# Fitting a minibinder to an OmpA-like domain

A lone phenylalanine is the only aromatic residue in this binding site, which spans strands, loops and a helical face of an OmpA-like domain-containing protein from Bacteroidota. The binder has 83 residues.

Target sequence: MTGSRNLVLELVPAAVGSSLELPTLIFAQGKYTLLSASYTELNRLARTLDDNPMVNIRLEGHTDNQGNAGLNVKLSEERVAEVKRYLVSRGVAEKRISTVGYGGAKPRASNAQEETRKLNRRVEFTIVK

Starting binder: MKTKRVTISEEAYERLIRRLRRRYRRWRRLREPLGSFRVSIRDVRGRIHNFTFLILREYPGYFLALVRDSDGDYYFLRLDKDR

Modelled complex:
């Protein structure tokens, strides 16, 4: 048995344009209501924010490219507003959470097929100062 | 702010992965919501790095974490389970 091999942990700065998807937040096409399965992830986020009072976040809403672009911006804004409302209900100060909806303007995957298009229907968050 | 690199032994990496799996499974049993937790990581030069893990997500093949280092800087860390 050889000795240990070395591995590199790469820590990518979170404050520079990086965001983390909230993958359990599932929104059917055209809807902004949170499913109860989402609450587990959001409760964890709320607890983390409570444990770390210096942390503020921006919630970033996204849709796919189907339908009207302006309505998609509105839908994505409604989705992140719903997520913010839930976190506030769990005790997170409203001022610690900002929101923005991008509609379909920032795809992360191809919109050509449903398999990849569904990956664009998401909420992300970024640590902010 | 630049990518931070911490070189660790394969054994330390495997121990870290096992700890993250155990923590994540406890979370999945729907006990109290996981808050943040601290992990101390010894690099190959013997230096100790302390991280607060704020968010932990398990995916097929890897974990993705949001961590804060001892200087108060925030990072995303991807940990491949199979490397």
């Amino acid at each position: 048995m050889t000795g240990s091999r070395n591995l590199v942990l790469e820590l990518v700065p979170a404050a520079v344009g990086s965001s983390l998807e909230l993958p359990t937040l599932i929104f059917a096409q055209g809807k902004y209501t949170l499913l109860s399965a989402s609450y587990t992830e959001l409760n964890r986020l709320a607890r983390t924010l409570d444990d770390n009072p210096m942390v503020n976040i921006r919630l970033e809403g996204h849709t796919d490219n189907q339908g009207n672009a302006g309505l998609n911006v509105k839908l994505s804004e409604e989705r992140v507003a719903e997520v913010k409302r839930y976190l506030v209900s769990r005790g997170v100060a409203e001022k610690r959470i900002s929101t923005v909806g991008y509609g379909g303007a920032k795809p992360r995957a191809s919109n050509a097929q449903e398999e990849t298009r569904k990956l664009n229907r998401r909420v992300e968050f970024t640590i902010v100062k | 702010m630049k990518t931070k690199r911490v070189t660790i032994s394969e054994e330390a990496y495997e121990r870290l992965i096992r700890r993250l799996r155990r923590r994540y499974r406890r979370w999945r049993r729907l006990r109290e919501p996981l808050g943040s937790f601290r992990v101390s990581i010894r690099d190959v030069r013997g230096r100790i790095h302390n991280f607060t893990f704020l968010i932990l997500r398990e995916y097929p093949g890897y974990f993705l974490a949001l961590v804060r280092d001892s200087d108060g800087d925030y990072y995303f860390l991807r940990l491949d389970k199979d490397r």

All structures and binding effects here are computed, and none is measured in a laboratory. Each design makes replacements in the binder and is compared with the best design so far, initially the starting binder.

## Design 1

Problem: Binder Arg5 contacts target Val8 and forms a salt bridge with Glu10, while binder Tyr59 grazes target Glu21. What do p.Arg5Lys and p.Tyr59Asp do together?

Solution: The result is a predicted loss. The complex cannot be modelled reliably, so its contacts are unknown. Aspartate might repel target Glu21, but either replacement could be responsible.

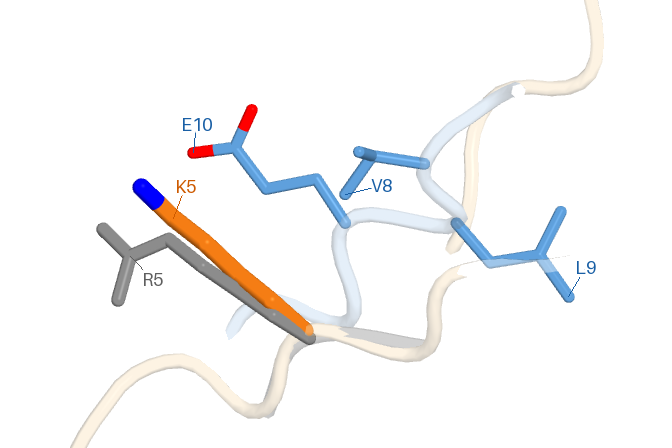
Replacement p.Arg5Lys near target Val8, Leu9 and Glu10, with the old side chain gray, the new one orange and target residues blue. Dashes in these pictures mark polar contacts in a single prediction; only those that persist from model to model count as bonds in the text.

## Design 2

Problem: Binder Leu79, on the fifth strand, lightly touches target Leu9. How does p.Leu79Arg fare?

Solution: It is expected to be a weaker binder. No dependable placement emerges, though a charge may be unwelcome beside this nonpolar target residue.

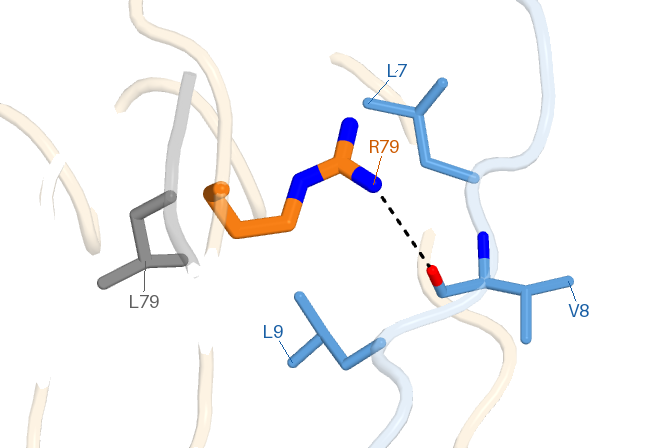
Replacement p.Leu79Arg near target Leu7, Val8 and Leu9.

## Design 3

Problem: Tyr24, in the binder's helix, makes no lasting target contact. Does p.Tyr24His matter?

Solution: Predicted binding is about the same. Histidine also finds no steady partner, which probably explains the indifference.

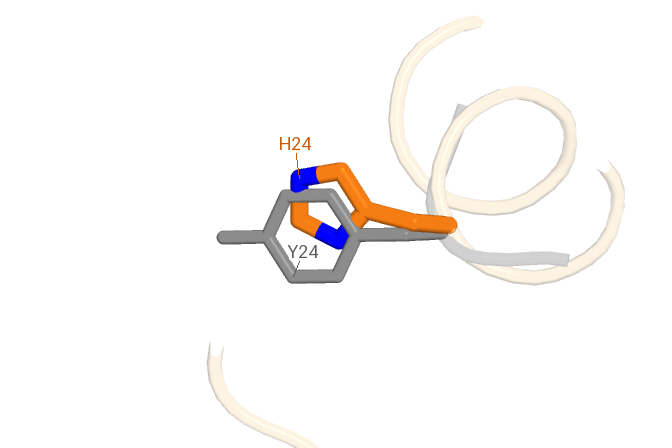
Replacement p.Tyr24His, with no target residue close enough to draw.

## Design 4

Problem: Binder Tyr74 shares a backbone hydrogen bond with target Ala14 and rests against Val55 and Ile127. What follows from p.Tyr74Ile?

Solution: Little changes in predicted binding. Isoleucine keeps the backbone bond and packs against target Ala14 instead, so another nonpolar side chain apparently suffices.

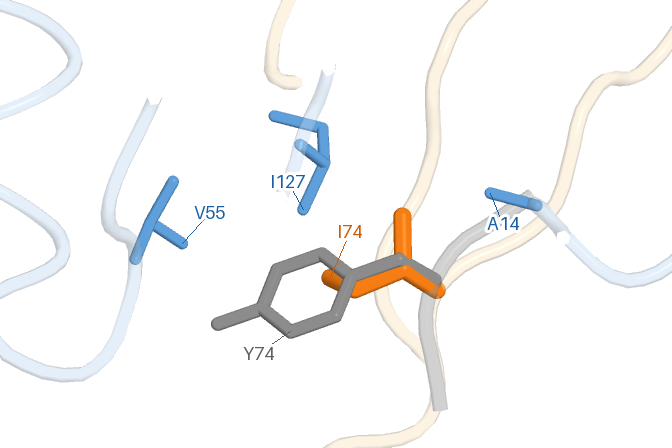
Replacement p.Tyr74Ile near target Ala14, Val55 and Ile127.

## Design 5

Problem: Binder Tyr59, on the third strand, only brushes target Glu21. What is the effect of p.Tyr59Arg?

Solution: A weaker binder is expected. Arginine forms a salt bridge with target Glu21, and binder Ser36 gains a hydrogen bond to target Asp51. These contacts do not explain the loss.

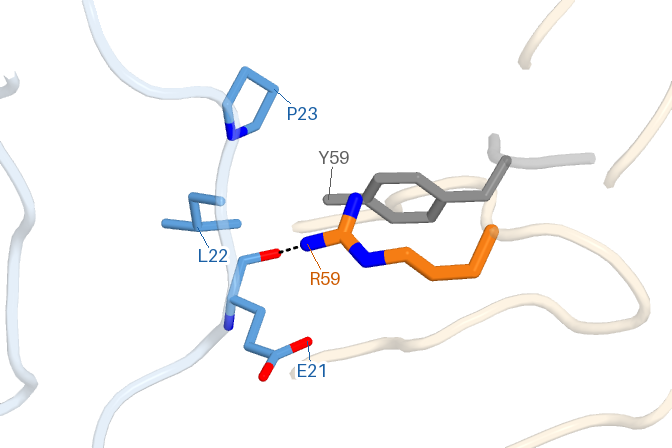
Replacement p.Tyr59Arg near target Glu21, Leu22 and Pro23.

## Design 6

Problem: Binder Arg5 contacts target Val8 and Glu10, and binder Leu66 lies against target Phe125 and Ile127. How do p.Arg5Met and p.Leu66Tyr fare?

Solution: The pair brings a predicted loss, with no trustworthy model of the complex. Methionine cannot form a salt bridge and tyrosine may crowd the nonpolar patch, but the effects cannot be separated.

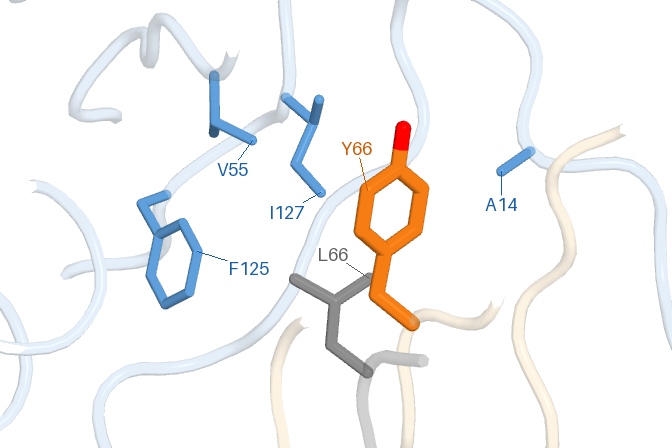
Replacement p.Leu66Tyr near target Ala14, Val55, Phe125 and Ile127.

## Design 7

Problem: Binder Thr7, on the first strand, touches target Asn6. What does p.Thr7Arg do?

Solution: This design is expected to bind more weakly. Arginine keeps the contact, and binder Ile55 reaches target Phe125, so the contacts offer no explanation. Threonine's preference for strands may matter.

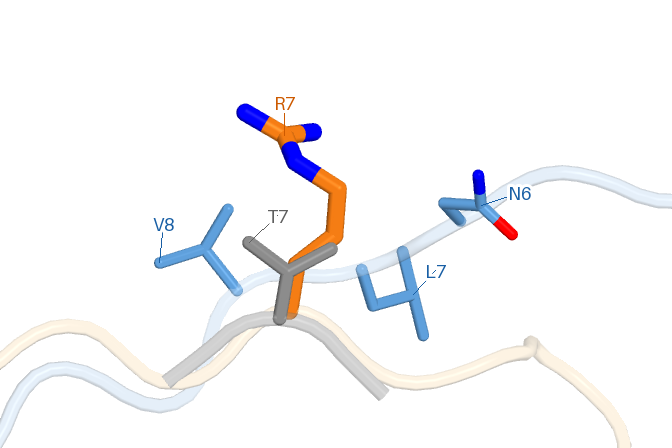
Replacement p.Thr7Arg near target Asn6, Leu7 and Val8.

## Design 8

Problem: Binder Ser9 skims target Arg5 and Asn6. What comes of p.Ser9Asn?

Solution: The prediction is essentially unchanged. Asparagine skims the same residues and target Ser4, suggesting a peripheral position. The starting binder remains the best design so far.

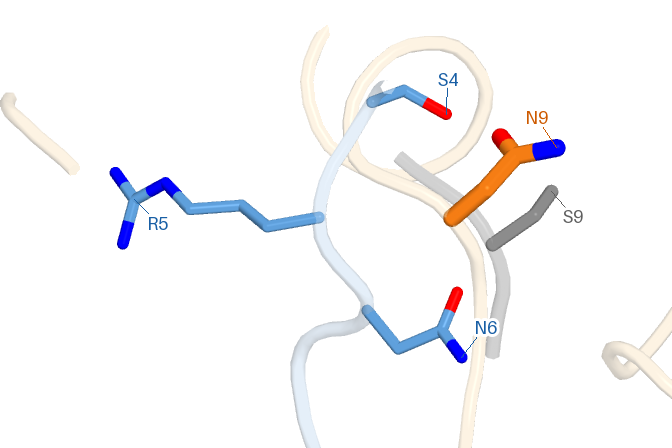
Replacement p.Ser9Asn near target Ser4, Arg5 and Asn6.

## Design 9

Problem: Binder Ile55, on the third strand, packs against target Leu20. What happens with p.Ile55Tyr?

Solution: It gives a predicted gain and becomes the best design so far. Tyrosine contacts target Leu20, Arg44, Leu45 and Phe125, and hydrogen-bonds to Glu41. Binder Leu56 adds a backbone hydrogen bond with target Arg44. The ring probably fills space that isoleucine leaves empty, while its hydroxyl suits the polar rim.

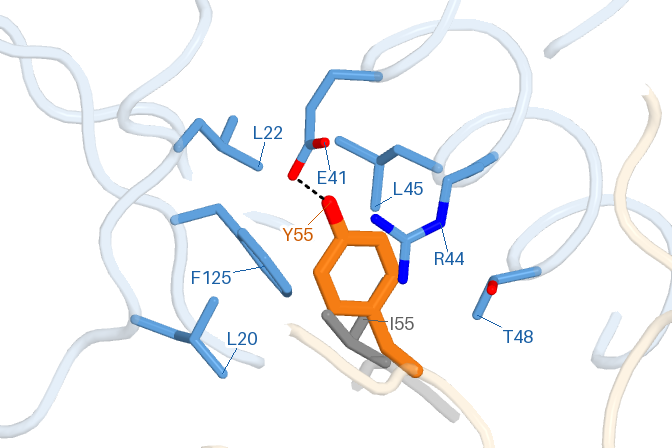
Replacement p.Ile55Tyr among target Leu20, Glu41, Arg44, Leu45 and Phe125.

## Design 10

Problem: Binder Arg57 forms a salt bridge with target Glu41 but lies near the like charge of Arg44. Binder Leu64 hardly reaches target Leu20. What do p.Arg57Ser and p.Leu64Tyr do?

Solution: A stronger binder is expected, and both replacements are carried forward. Serine makes only light contacts, while tyrosine packs against target Leu20 and hydrogen-bonds to the Ser19 backbone. Reduced repulsion, a firmer hold on the loop, or both could be responsible.

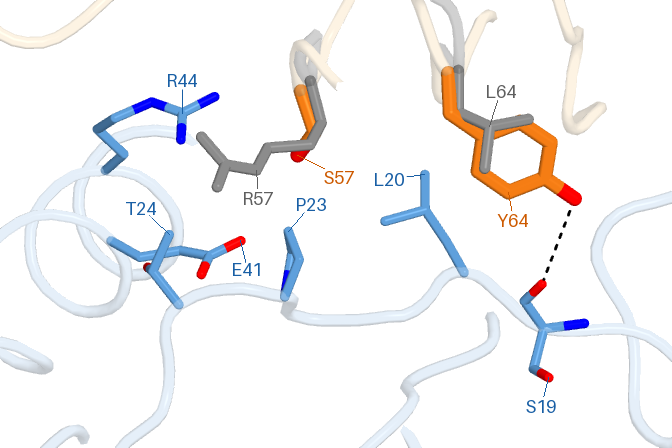
Replacements p.Arg57Ser and p.Leu64Tyr near target Ser19, Leu20, Glu41 and Arg44.

## Design 11

Problem: Binder Leu34, in a loop, grazes target Arg44 and Arg47. Binder Leu54 rests on target Thr48 and Asn52, with a backbone hydrogen bond to Thr48. How do p.Leu34Phe and p.Leu54Arg fare?

Solution: The predicted loss is large. Phenylalanine merely brushes target Arg44, and position 54 loses its hydrogen bond and close packing. A loosened hold on the target helix is plausible, though neither replacement is tested alone.

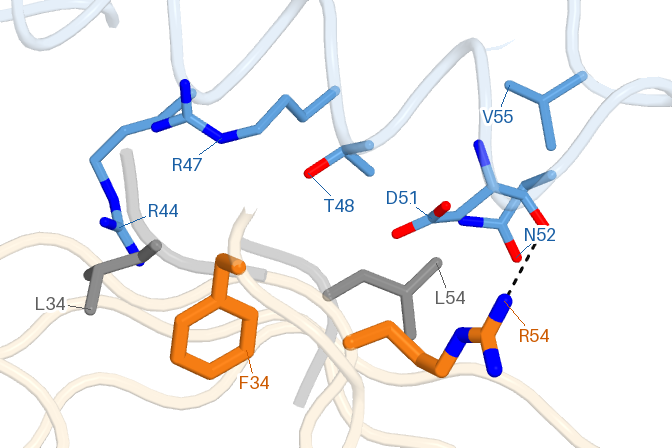
Replacements p.Leu54Arg and p.Leu34Phe near target Arg44, Arg47, Thr48 and Asn52.

## Design 12

Problem: Binder Ile41 contacts target Leu9, and binder Tyr75 covers target Leu11, Val12 and Pro13. What follows from p.Ile41Pro and p.Tyr75Ala?

Solution: Predicted binding holds roughly steady, and neither replacement is kept. Proline has no stable target contact, and alanine retains only target Leu11. New packing of binder Leu16 on target Leu9, and binder Leu77 on target Glu10, may compensate.

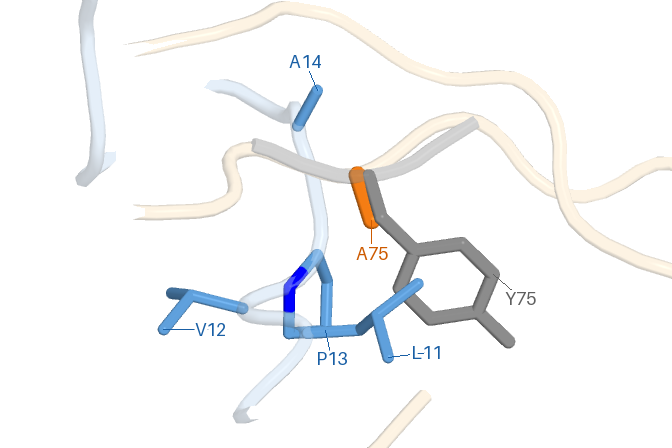
Replacement p.Tyr75Ala near target Leu11, Val12 and Pro13.

## Design 13

Problem: Binder Tyr55 contacts target Leu20, Leu22, Arg44, Leu45 and Phe125 and hydrogen-bonds to Glu41. Binder Ser57 lightly touches target Glu41, Arg44 and the nearby loop. What do p.Tyr55Ile and p.Ser57Arg do?

Solution: This is expected to be a much weaker binder. Isoleucine touches target Leu20, Thr48 and Phe125 but loses the hydrogen bonding. Arginine regains its salt bridge with target Glu41, along with its closeness to Arg44. Design 9 suggests that removing tyrosine accounts for at least part of the loss.

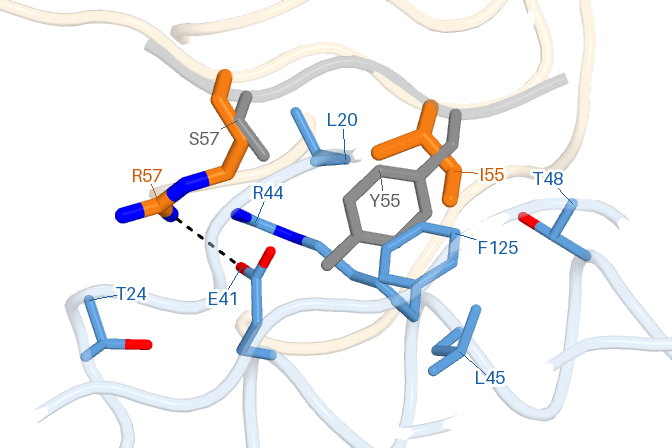
Replacements p.Tyr55Ile and p.Ser57Arg near target Leu20, Glu41, Arg44 and Phe125.

## Design 14

Problem: Binder Trp27, in the helix, leans on target Thr40 and Arg44, while binder Tyr55 sits between the target's helix and its Leu20 loop. What comes of p.Trp27Tyr and p.Tyr55Ile?

Solution: A large predicted loss follows. Binder Tyr27 instead packs against target Pro23 and Thr24 and hydrogen-bonds to their backbone. Isoleucine keeps only target Leu20 and Phe125. Both replacements give up contacts with the target helix, so both may contribute.

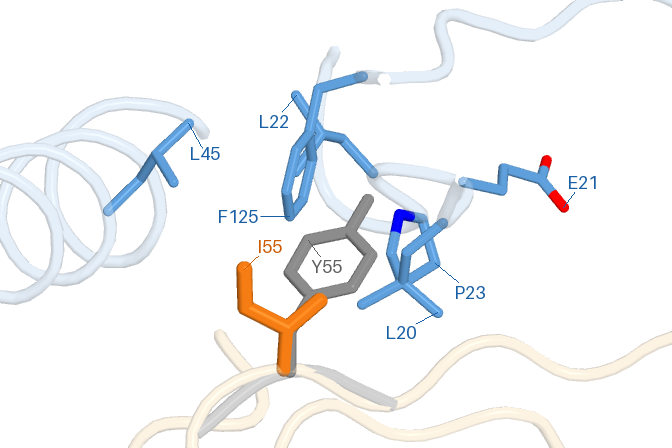
Replacement p.Tyr55Ile near target Leu20, Leu22, Leu45 and Phe125, with the old binder laid onto the new pose.

## Design 15

Problem: Binder Ile8 pairs its backbone with target Leu7 and touches Leu9. Binder Tyr75 covers target Leu11, Val12 and Pro13. How do p.Ile8Lys and p.Tyr75Lys fare?

Solution: Weaker binding is predicted. Both lysines keep these contacts, but placing charges against nonpolar residues is probably costly. Their separate shares are unknown.

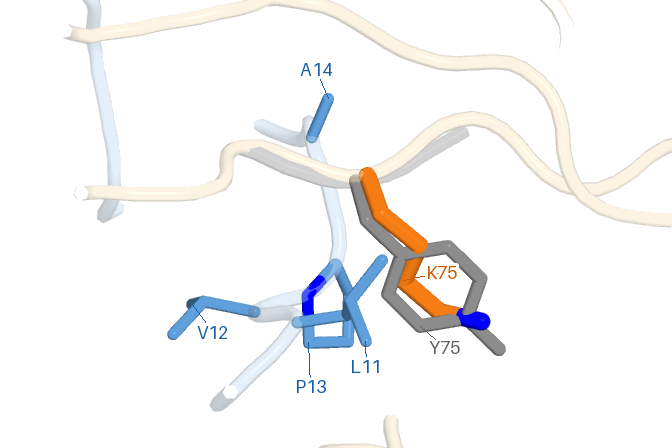
Replacement p.Tyr75Lys near target Leu11, Val12 and Pro13.

## Design 16

Problem: Binder Glu11 hydrogen-bonds to target Ser4, and binder Val44 touches target Asn6. What is the effect of p.Glu11Asp and p.Val44Ile?

Solution: There is no clear predicted change, and neither is retained. The shorter aspartate loses the hydrogen bond, while isoleucine preserves the Asn6 contact. The bond to target Ser4 seems dispensable.

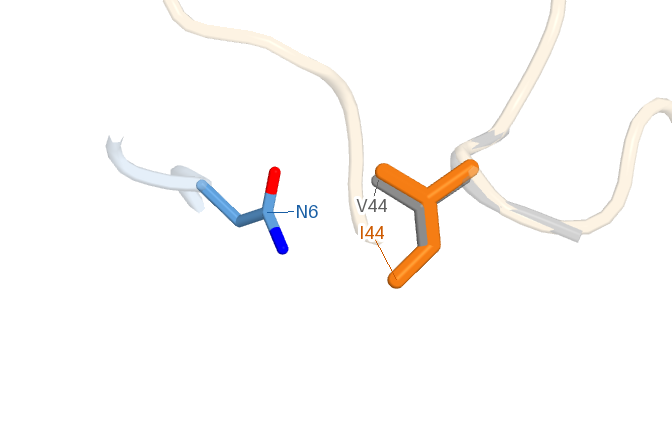
Replacement p.Val44Ile beside target Asn6.

## Design 17

Problem: Binder Tyr74, on the fifth strand, bonds to the backbone of target Ala14 and packs against Val55 and Ile127. What does p.Tyr74Asp do?

Solution: A far weaker binder is expected. The backbone bond survives, but the side-chain packing disappears. Since isoleucine is tolerated in Design 4, the likely cause is a charge beside this nonpolar patch, more than the missing ring.

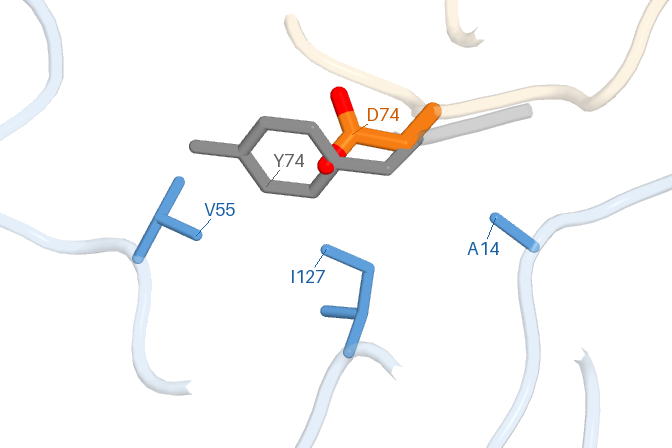
Replacement p.Tyr74Asp near target Ala14, Val55 and Ile127.

## Design 18

Problem: Binder Tyr59 now hydrogen-bonds to the backbone of target Glu21 and rests on Pro23. What happens with p.Tyr59Thr?

Solution: The outcome is a predicted gain, and the replacement is kept. Threonine loses the hydrogen bond but still contacts target Pro23. Binder Tyr24, Tyr55 and Phe76 gain packing against target Arg44, Thr48 and Phe125, respectively. A compact, uncharged, strand-favoring residue may let the binder settle better, consistent with the predicted losses in the arginine and aspartate designs.

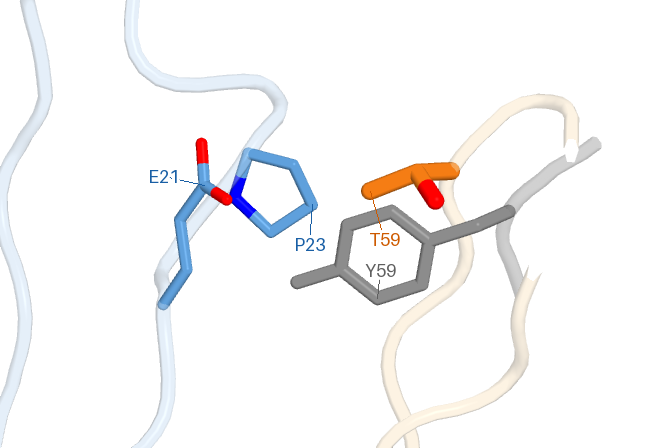
Replacement p.Tyr59Thr near target Glu21 and Pro23.

## What this target wants from a binder

Design 18 is the best overall, carrying p.Ile55Tyr, p.Arg57Ser, p.Tyr59Thr and p.Leu64Tyr. It is expected to be a much stronger binder than the starting design, and its interface is modelled with confidence.

Final binder: MKTKRVTISEEAYERLIRRLRRRYRRWRRLREPLGSFRVSIRDVRGRIHNFTFLYLSETPGYFYALVRDSDGDYYFLRLDKDR

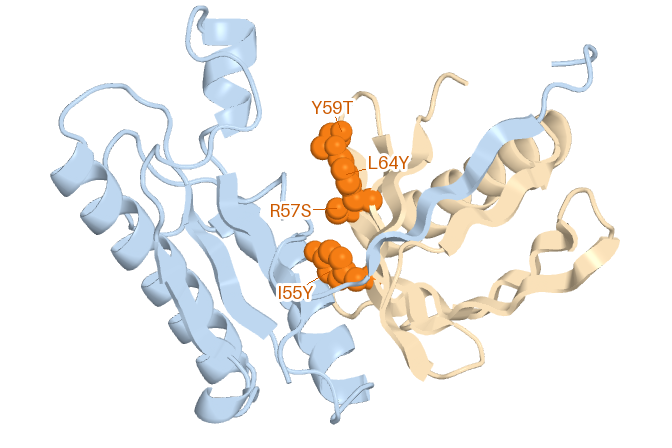
The final complex, with the target pale blue, the binder pale orange and side chains that differ from the start as orange spheres.

The predictions favor a foundation of backbone pairing: binder Lys4, Val6 and Ile8 with target Leu11, Leu9 and Leu7, and binder Tyr74 and Phe76 with target Ala14 and Val12. Nonpolar side chains suit the surfaces alongside, with either tyrosine or isoleucine serving at binder position 74.

The clearest preference is for tyrosine at binder position 55, with its ring against target Leu20, Leu45 and Phe125 and a hydrogen bond to Glu41. Compact, uncharged residues at binder positions 57 and 59 suit the area around target Pro23, and binder Tyr64 covers target Leu20, although positions 57 and 64 are supported only jointly.

The predictions argue against aspartate at binder position 74 and arginine at 7, 59 or 79. Paired replacements also suggest caution with charges at 8, 54 and 75. Here a salt bridge alone does not ensure a predicted gain, and close, chemically matched packing appears to count for more.